Researcher: The target is a MORN repeat protein from Rhodobacterales.

Target sequence: MRHFLCAAVAAFAATPLWAGELASGDEITSTISGNTVQGSMADGSAYTEFYDTDGTIKGADYTGAWRVEDDQMCFDYGEEENCWGVAIDGESVTWMNGDTADGTGTVVSGNPNEF

Starting minibinder: QSYEDYIDFLDEEELEEVLEEMNKVKSSEGFEEFQIRFLRKMAEKEGISEEELERMLRRIRSGPGSFFESYYRFKARIKFKLEKLRKEKEQ

Computed backbone of the complex, before any changes:
């Protein structure tokens, strides 16, 4: 099966249209709470954020608030709260807006950047 | 690295100007135009190669326009930096 080097995984990077099942709120919480996600939005906006167990988002030079409701993760950076479905595959997360992947990230245990 | 990190090269007056420009943004298309203008200004200010600039511009133009997340996070970073600079002047 060498011919499916599945670098096709590249399919995931090249075709972010996977509409598989989204994580439940409990799965989101267990994956995100107390951990760091390092990733990027589709427009090239890179981020590294620690999601503290008290509902705080901590970045290198900013803070915000997060919470889980209705099987979505919600983010608030001071003006408006926006919520996303979350697809989880191992340590990889994808922020889903309907069938559109608006961002991706890799979960890293704890707060390694000490934000 | 994010193109947003270029705010670290801006002084208080420049950050206030960027924030004012962002406050005029009302749509995903407007935000994309702002991102392009901002990046071109930073490229001239910091000497980014044409090759690197074009790569970053392609990322901006190809994105689905995640207006709320990218816009509000970037705006928060600017506001946080401004508060920090103002506090430093008070001390």
């Amino acid at each position: 099966m060498r011919h499916f080097l599945c670098a096709a995984v590249a399919a995931f990077a090249a075709t972010p249209l996977w509409a598989g099942e989204l994580a439940s709120g409990d799965e989101i919480t267990s994956t995100i709470s107390g951990n760091t996600v390092q990733g990027s939005m589709a427009d090239g906006s890179a981020y590294t954020e620690f999601y503290d167990t008290d509902g705080t988002i901590k970045g290198a030079d900013y803070t915000g608030a997060w919470r889980v409701e209705d099987d979505q993760m919600c983010f608030d950076y001071g003006e408006e709260e926006n919520c996303w479905g979350v697809a989880i595959d191992g340590e990889s997360v994808t922020w889903m807006n309907g069938d559109t992947a608006d961002g991706t990230g890799t979960v890293v245990s704890g707060n390694p950047n000490e934000f | 690295q994010s193109y947003e990190d270029y705010i670290d090269f801006l002084d208080e007056e420049e950050l206030e100007e960027v924030l004012e420009e962002m406050n005029k943004v009302k749509s995903s298309e407007g935000f994309e135009e702002f991102q392009i203008r901002f990046l071109r200004k930073m490229a001239e200010k910091e000497g980014i190669s044409e090759e690197e600039l074009e790569r970053m511009l392609r990322r901006i133009r190809s994105g689905p326009g995640s207006f709320f997340e990218s816009y509000y996070r970037f705006k928060a970073r600017i506001k946080f930096k401004l508060e920090k600079l103002r506090k430093e002047k008070e001390q």

All structures and binding outcomes here are computed predictions, not measurements.

Binder loop residue F67 makes no lasting target contact. Would F67W help or hurt the interaction?

Modeller: Help, by the prediction, so it carries forward in the best design so far. W67 makes no lasting contact either, but binder E69 gains target W84, and binder F80 gains target T63. The effect may be indirect.

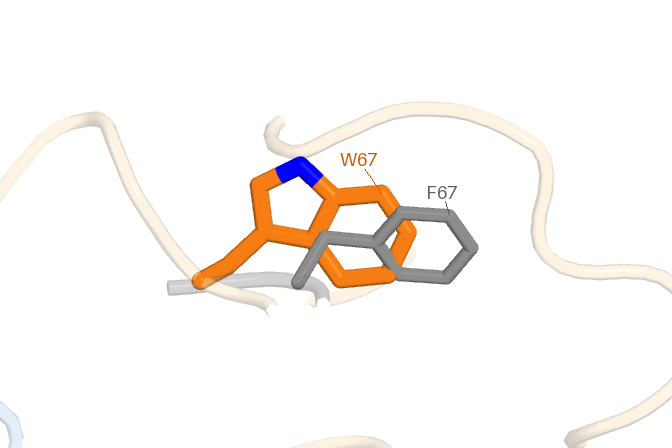
F67W, with the old side chain gray and the new orange; target residues, blue in close-ups, are too distant to appear. Throughout, dashed lines are the polar contacts of just the one model drawn; the description keeps to bonds found in a majority of the models.

Researcher: Binder S2 touches target A46, binder F9 lacks steady contact, and binder E69 meets target M41, Y77 and W84. What does S2D+F9Y+E69I do?

Modeller: It impairs predicted binding and is dropped. D2 keeps its partner, Y9 finds none, and I69 adds target F75 but cannot hydrogen-bond to Y77. No single change can be blamed here.

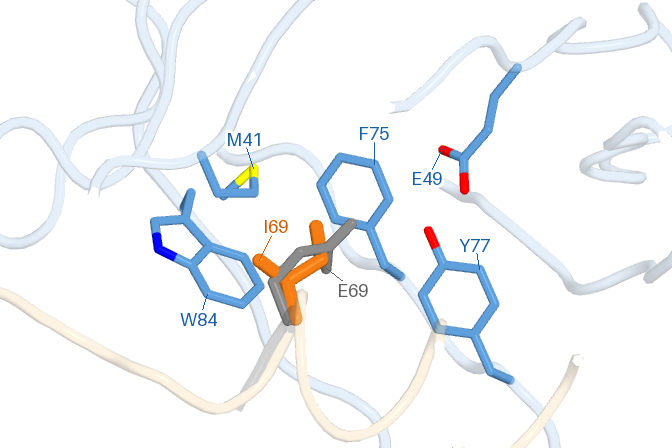
E69I beside target M41, E49, F75, Y77 and W84.

Researcher: Binder R59 and S70 hydrogen-bond to the target's M41 backbone and D43 respectively, while binder K79 pairs with target E79. Predict how R59K+S70R+K79N affects complex formation.

Modeller: It is predicted to be strongly disfavoured, with no reliable bound arrangement. Arginine may crowd the serine's site, and asparagine cannot keep the salt bridge.

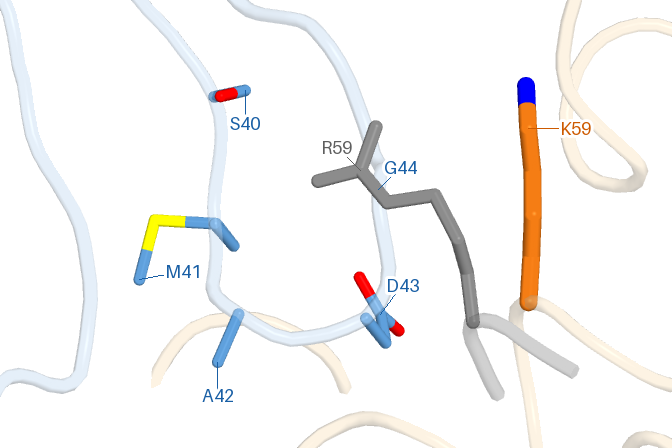
R59K near target S40 through G44.

Researcher: Binder E69, in helix 5, hydrogen-bonds to target Y77 but lies near the target's negative E49. What would you expect from E69I alone?

Modeller: Expect roughly unchanged binding, so it isn't kept. I69 rests against target M41, F75 and W84. Hydrophobic contact and relief from charge repulsion may offset the lost hydrogen bond.

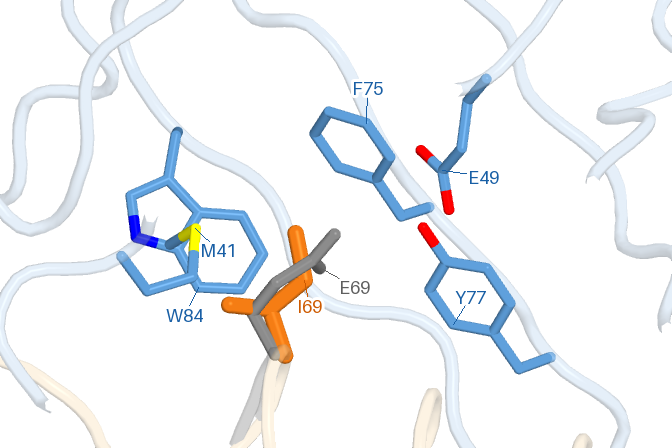
E69I among target M41, E49, F75, Y77 and W84.

Researcher: Binder R59, in helix 4, reaches target G44 and the M41 backbone. Does R59K alone improve or spoil binding?

Modeller: It seems to do neither in the prediction, and isn't kept. Lysine still touches G44 but loses the backbone hydrogen bond, which looks dispensable. That points toward S70R, K79N or the combination for the earlier loss.

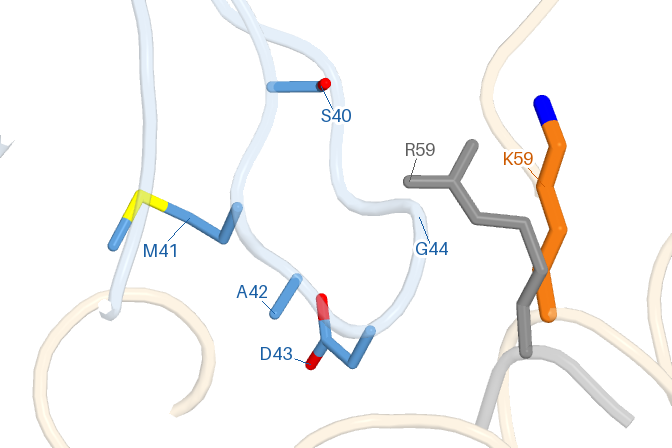
R59K beside target M41, G44 and their neighbours.

Researcher: Binder M22, in helix 2, has no regular target partner. Would M22L help or hurt?

Modeller: Hurt, as modelled. Leucine has no partner either, while binder Y72 and K75 lose packing against target Y77 and E79 respectively. The branched side chain might shift the binder's helices.

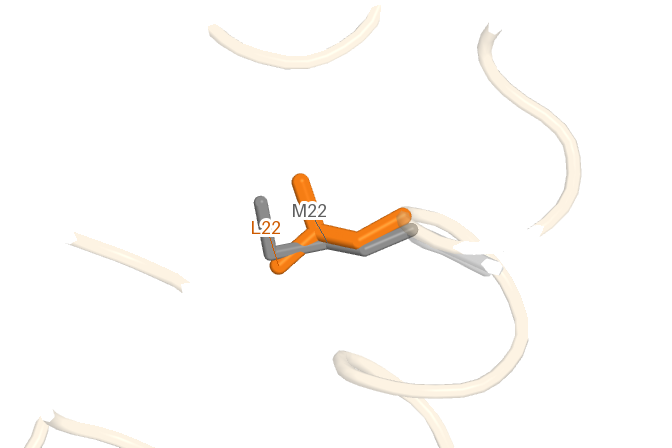
M22L, with no target residue close enough to show.

Researcher: In the binder, G63 grazes target A42 and D43, E69 meets target M41, Y77 and W84, and F80 lies against target Y62 and T63. Explain what G63Q+E69P+F80K does.

Modeller: It greatly impairs predicted binding, leaving no dependable placement. Lost loop flexibility, a proline within helix 5 or the missing aromatic ring could each contribute.

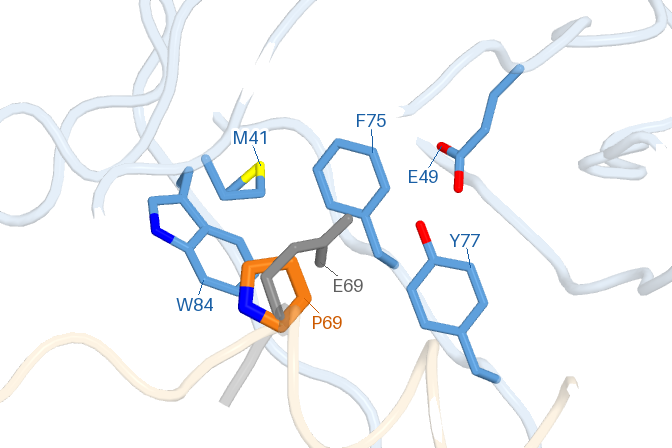
E69P with target M41, E49, F75, Y77 and W84.

Researcher: Binder F68, at the start of helix 5, touches target N82. Predict the outcome of F68P.

Modeller: Complex formation is predicted to be disfavoured. Proline touches target N82 and W84, and binder S66 gains target A42 and D43, but binder E4 loses its hydrogen bond to target S45. Proline may reshape the preceding loop at a cost in this sequence.

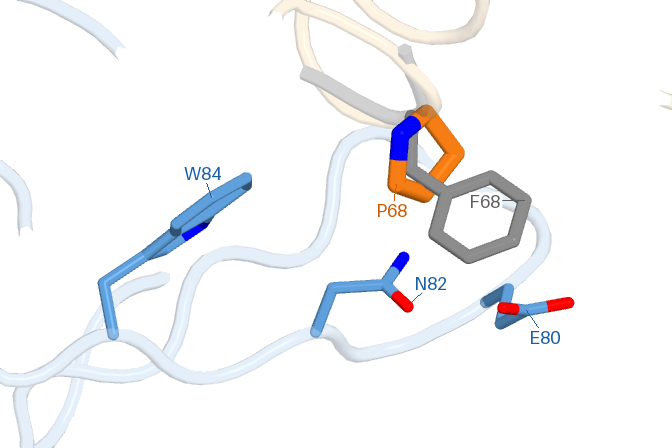
F68P near target E80, N82 and W84.

Researcher: Binder E4, in helix 1, hydrogen-bonds to target S45, while binder E32 and K45 lack steady contacts. What would you expect from E4I+E32L+K45R?

Modeller: Expect much weaker binding. I4 only brushes target S45 and A46, and the other two still lack partners. Losing the polar glutamate may matter, though this step doesn't isolate it.

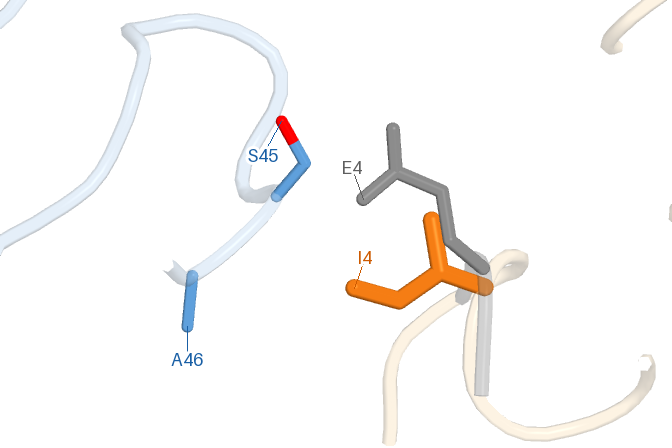
E4I beside target S45 and A46.

Researcher: Binder loop residue S66 hydrogen-bonds to target D102. Does S66G improve or spoil binding?

Modeller: It is predicted to spoil it. Glycine only skims target M41 and D102. It gives up the hydroxyl and probably loosens the loop, with too little in return here.

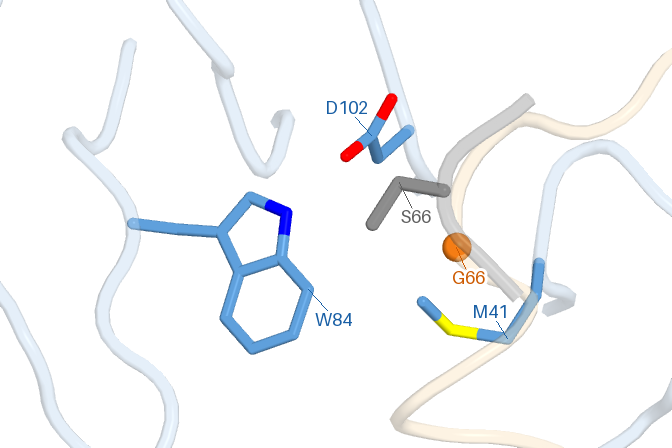
S66G near target M41, W84 and D102, with the old binder overlaid on the new pose.

Researcher: Binder E4 both touches and hydrogen-bonds to target S45. Would E4Y help or hurt?

Modeller: Hurt badly, the prediction says. Tyrosine stays against S45 without the hydrogen bond. Like isoleucine, it is uncharged and more hydrophobic, so this site may prefer a flexible, charged side chain.

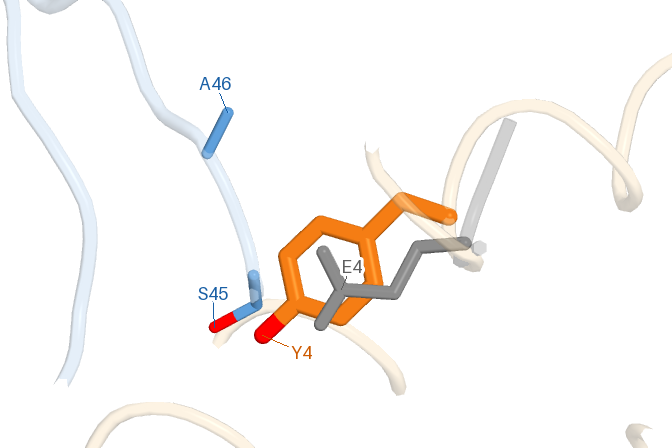
E4Y beside target S45 and A46.

Researcher: In the binder, S62 has no steady partner, R77 forms a salt bridge with target D61 and touches Y62, and F80 meets target Y62 and T63. What does S62N+R77K+F80R do?

Modeller: It severely impairs modelled binding, and no convincing complex emerges. Replacing both arginine and phenylalanine may undo the packing around target Y62, but the changes cannot be separated.

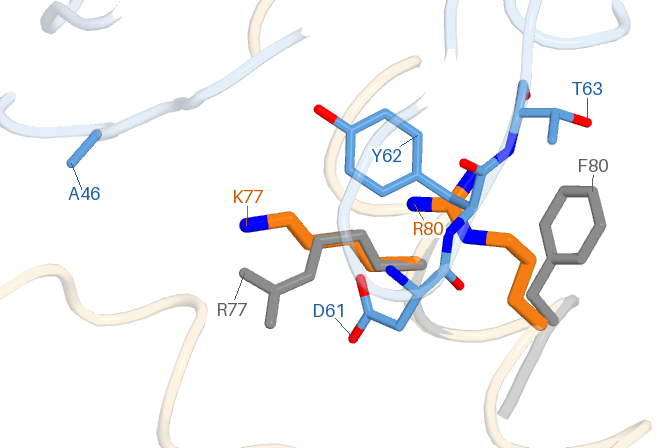
F80R and R77K near target D61, Y62 and T63, with the variant overlaid on the earlier pose.

Researcher: Binder F31 grazes target D43, binder F68 touches target N82, and binder R77 holds target D61 and Y62. Predict the outcome of F31E+F68W+R77V.

Modeller: Complex formation is predicted to be strongly disfavoured, and the binder's position is uncertain. Valine cannot form the salt bridge, glutamate may repel D43, and tryptophan may be too bulky.

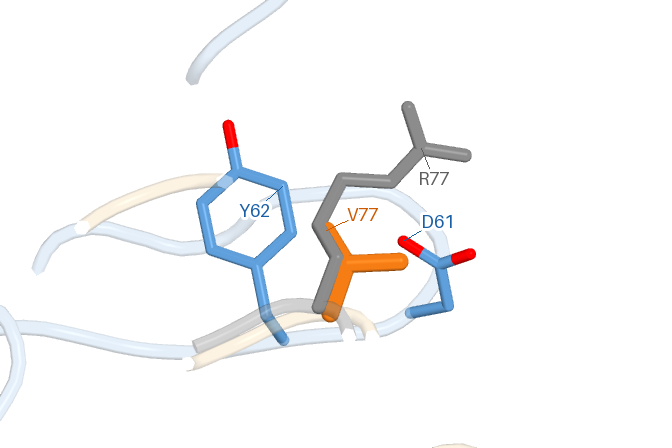
R77V beside target D61 and Y62.

Researcher: Binder K75, in helix 5, forms a salt bridge with target E79. What would you expect from K75H?

Modeller: Expect weaker binding. Histidine still touches E79, but the bridge is gone, probably because this side chain is shorter and mostly uncharged.

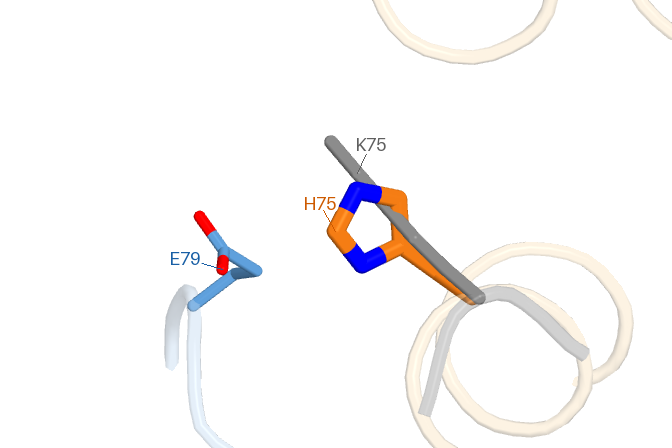
K75H beside target E79.

Researcher: Binder R73 lies among target Y47, Y62 and Y77, pairs with target E49 and hydrogen-bonds to target S45. Does R73F improve or spoil binding?

Modeller: It is predicted to spoil it severely, with no trustworthy bound structure. A tyrosine-lined site containing an acid probably needs arginine's flat, positive group, and phenylalanine supplies no charge.

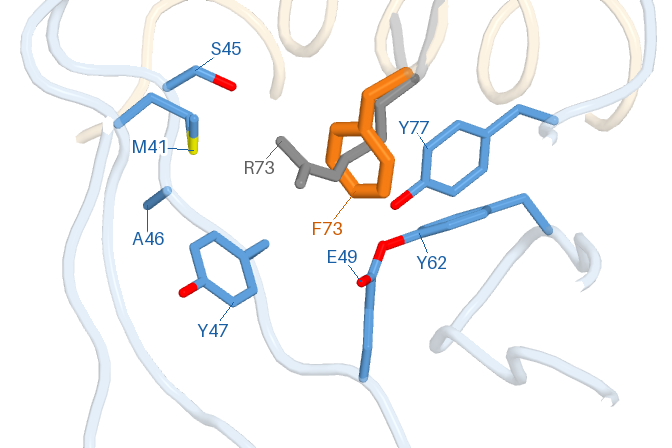
R73F among target Y47, E49, Y62 and Y77, with the variant overlaid on the earlier pose.

Researcher: The best design so far still carries only F67W. Its S66 bonds to target D102, its F68 touches target N82, and its E69 meets target M41, Y77 and W84. Would S66G+F68P+E69I help or hurt?

Modeller: Help greatly, by the prediction, and all three carry forward. I69 now nestles against target F75, N82, C83 and W84, P68 keeps N82, and G66 lightly touches target M41, W84 and D102. Binder P64 gains target T100, although binder E4, R59 and S70 lose hydrogen bonds.

Separately, two of these changes hurt and one is neutral. Together, glycine's flexibility may accommodate the proline and let isoleucine settle into the hydrophobic patch.

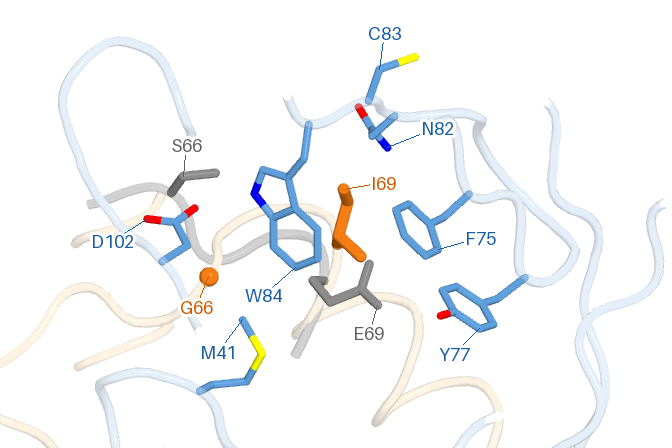
E69I and S66G with target M41, F75, N82, C83, W84 and D102.

Researcher: In that design, binder S2 touches target S45 and A46. Explain what S2D does.

Modeller: It impairs predicted binding and is dropped. Aspartate keeps only A46, binder Q35 switches from target D43 to S45, and binder P64 loses target A42 and T100. The added charge may shift this edge of the interface.

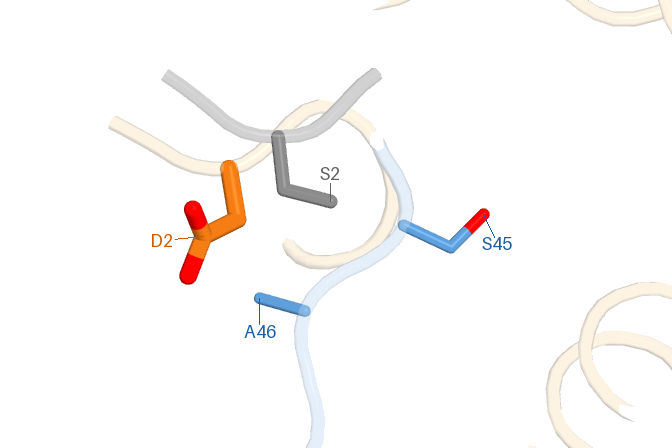
S2D beside target S45 and A46.

Researcher: Which design is best overall?

Modeller: F67W+S66G+F68P+E69I, predicted to bind far better than the start.

Final sequence: QSYEDYIDFLDEEELEEVLEEMNKVKSSEGFEEFQIRFLRKMAEKEGISEEELERMLRRIRSGPGGWPISYYRFKARIKFKLEKLRKEKEQ

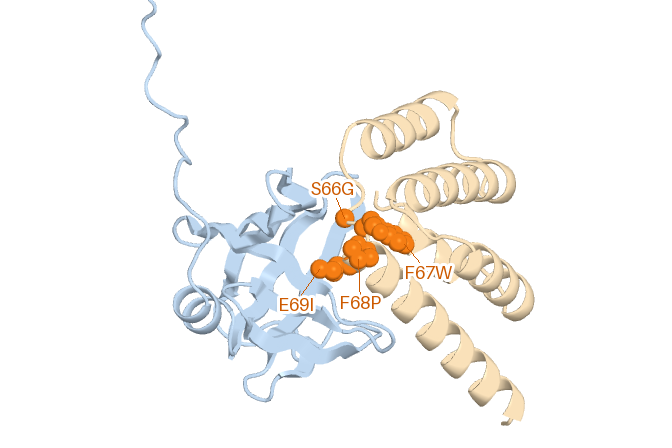
The final complex, with the target pale blue, the binder pale orange and side chains that differ from the start as orange spheres.

Researcher: What does this target want from a binder?

Modeller: The predictions favor an interface carried by binder helix 5. Arginine at 73 suits the target's tyrosines and E49, and lysine at 75 suits target E79. Binder R77 and K79 pair with target D61 and E79, while binder Y72 and F80 add aromatic packing, though no step isolates those four.

They also favor tryptophan at binder position 67, and flexible G66, rigid P68 and hydrophobic I69 as a set. Elsewhere in the binder, they favor keeping serine at 2, glutamate at 4 and methionine at 22. They argue against removing helix 5's positive charges, placing aspartate at 2 or tyrosine at 4, and introducing G66 or P68 alone.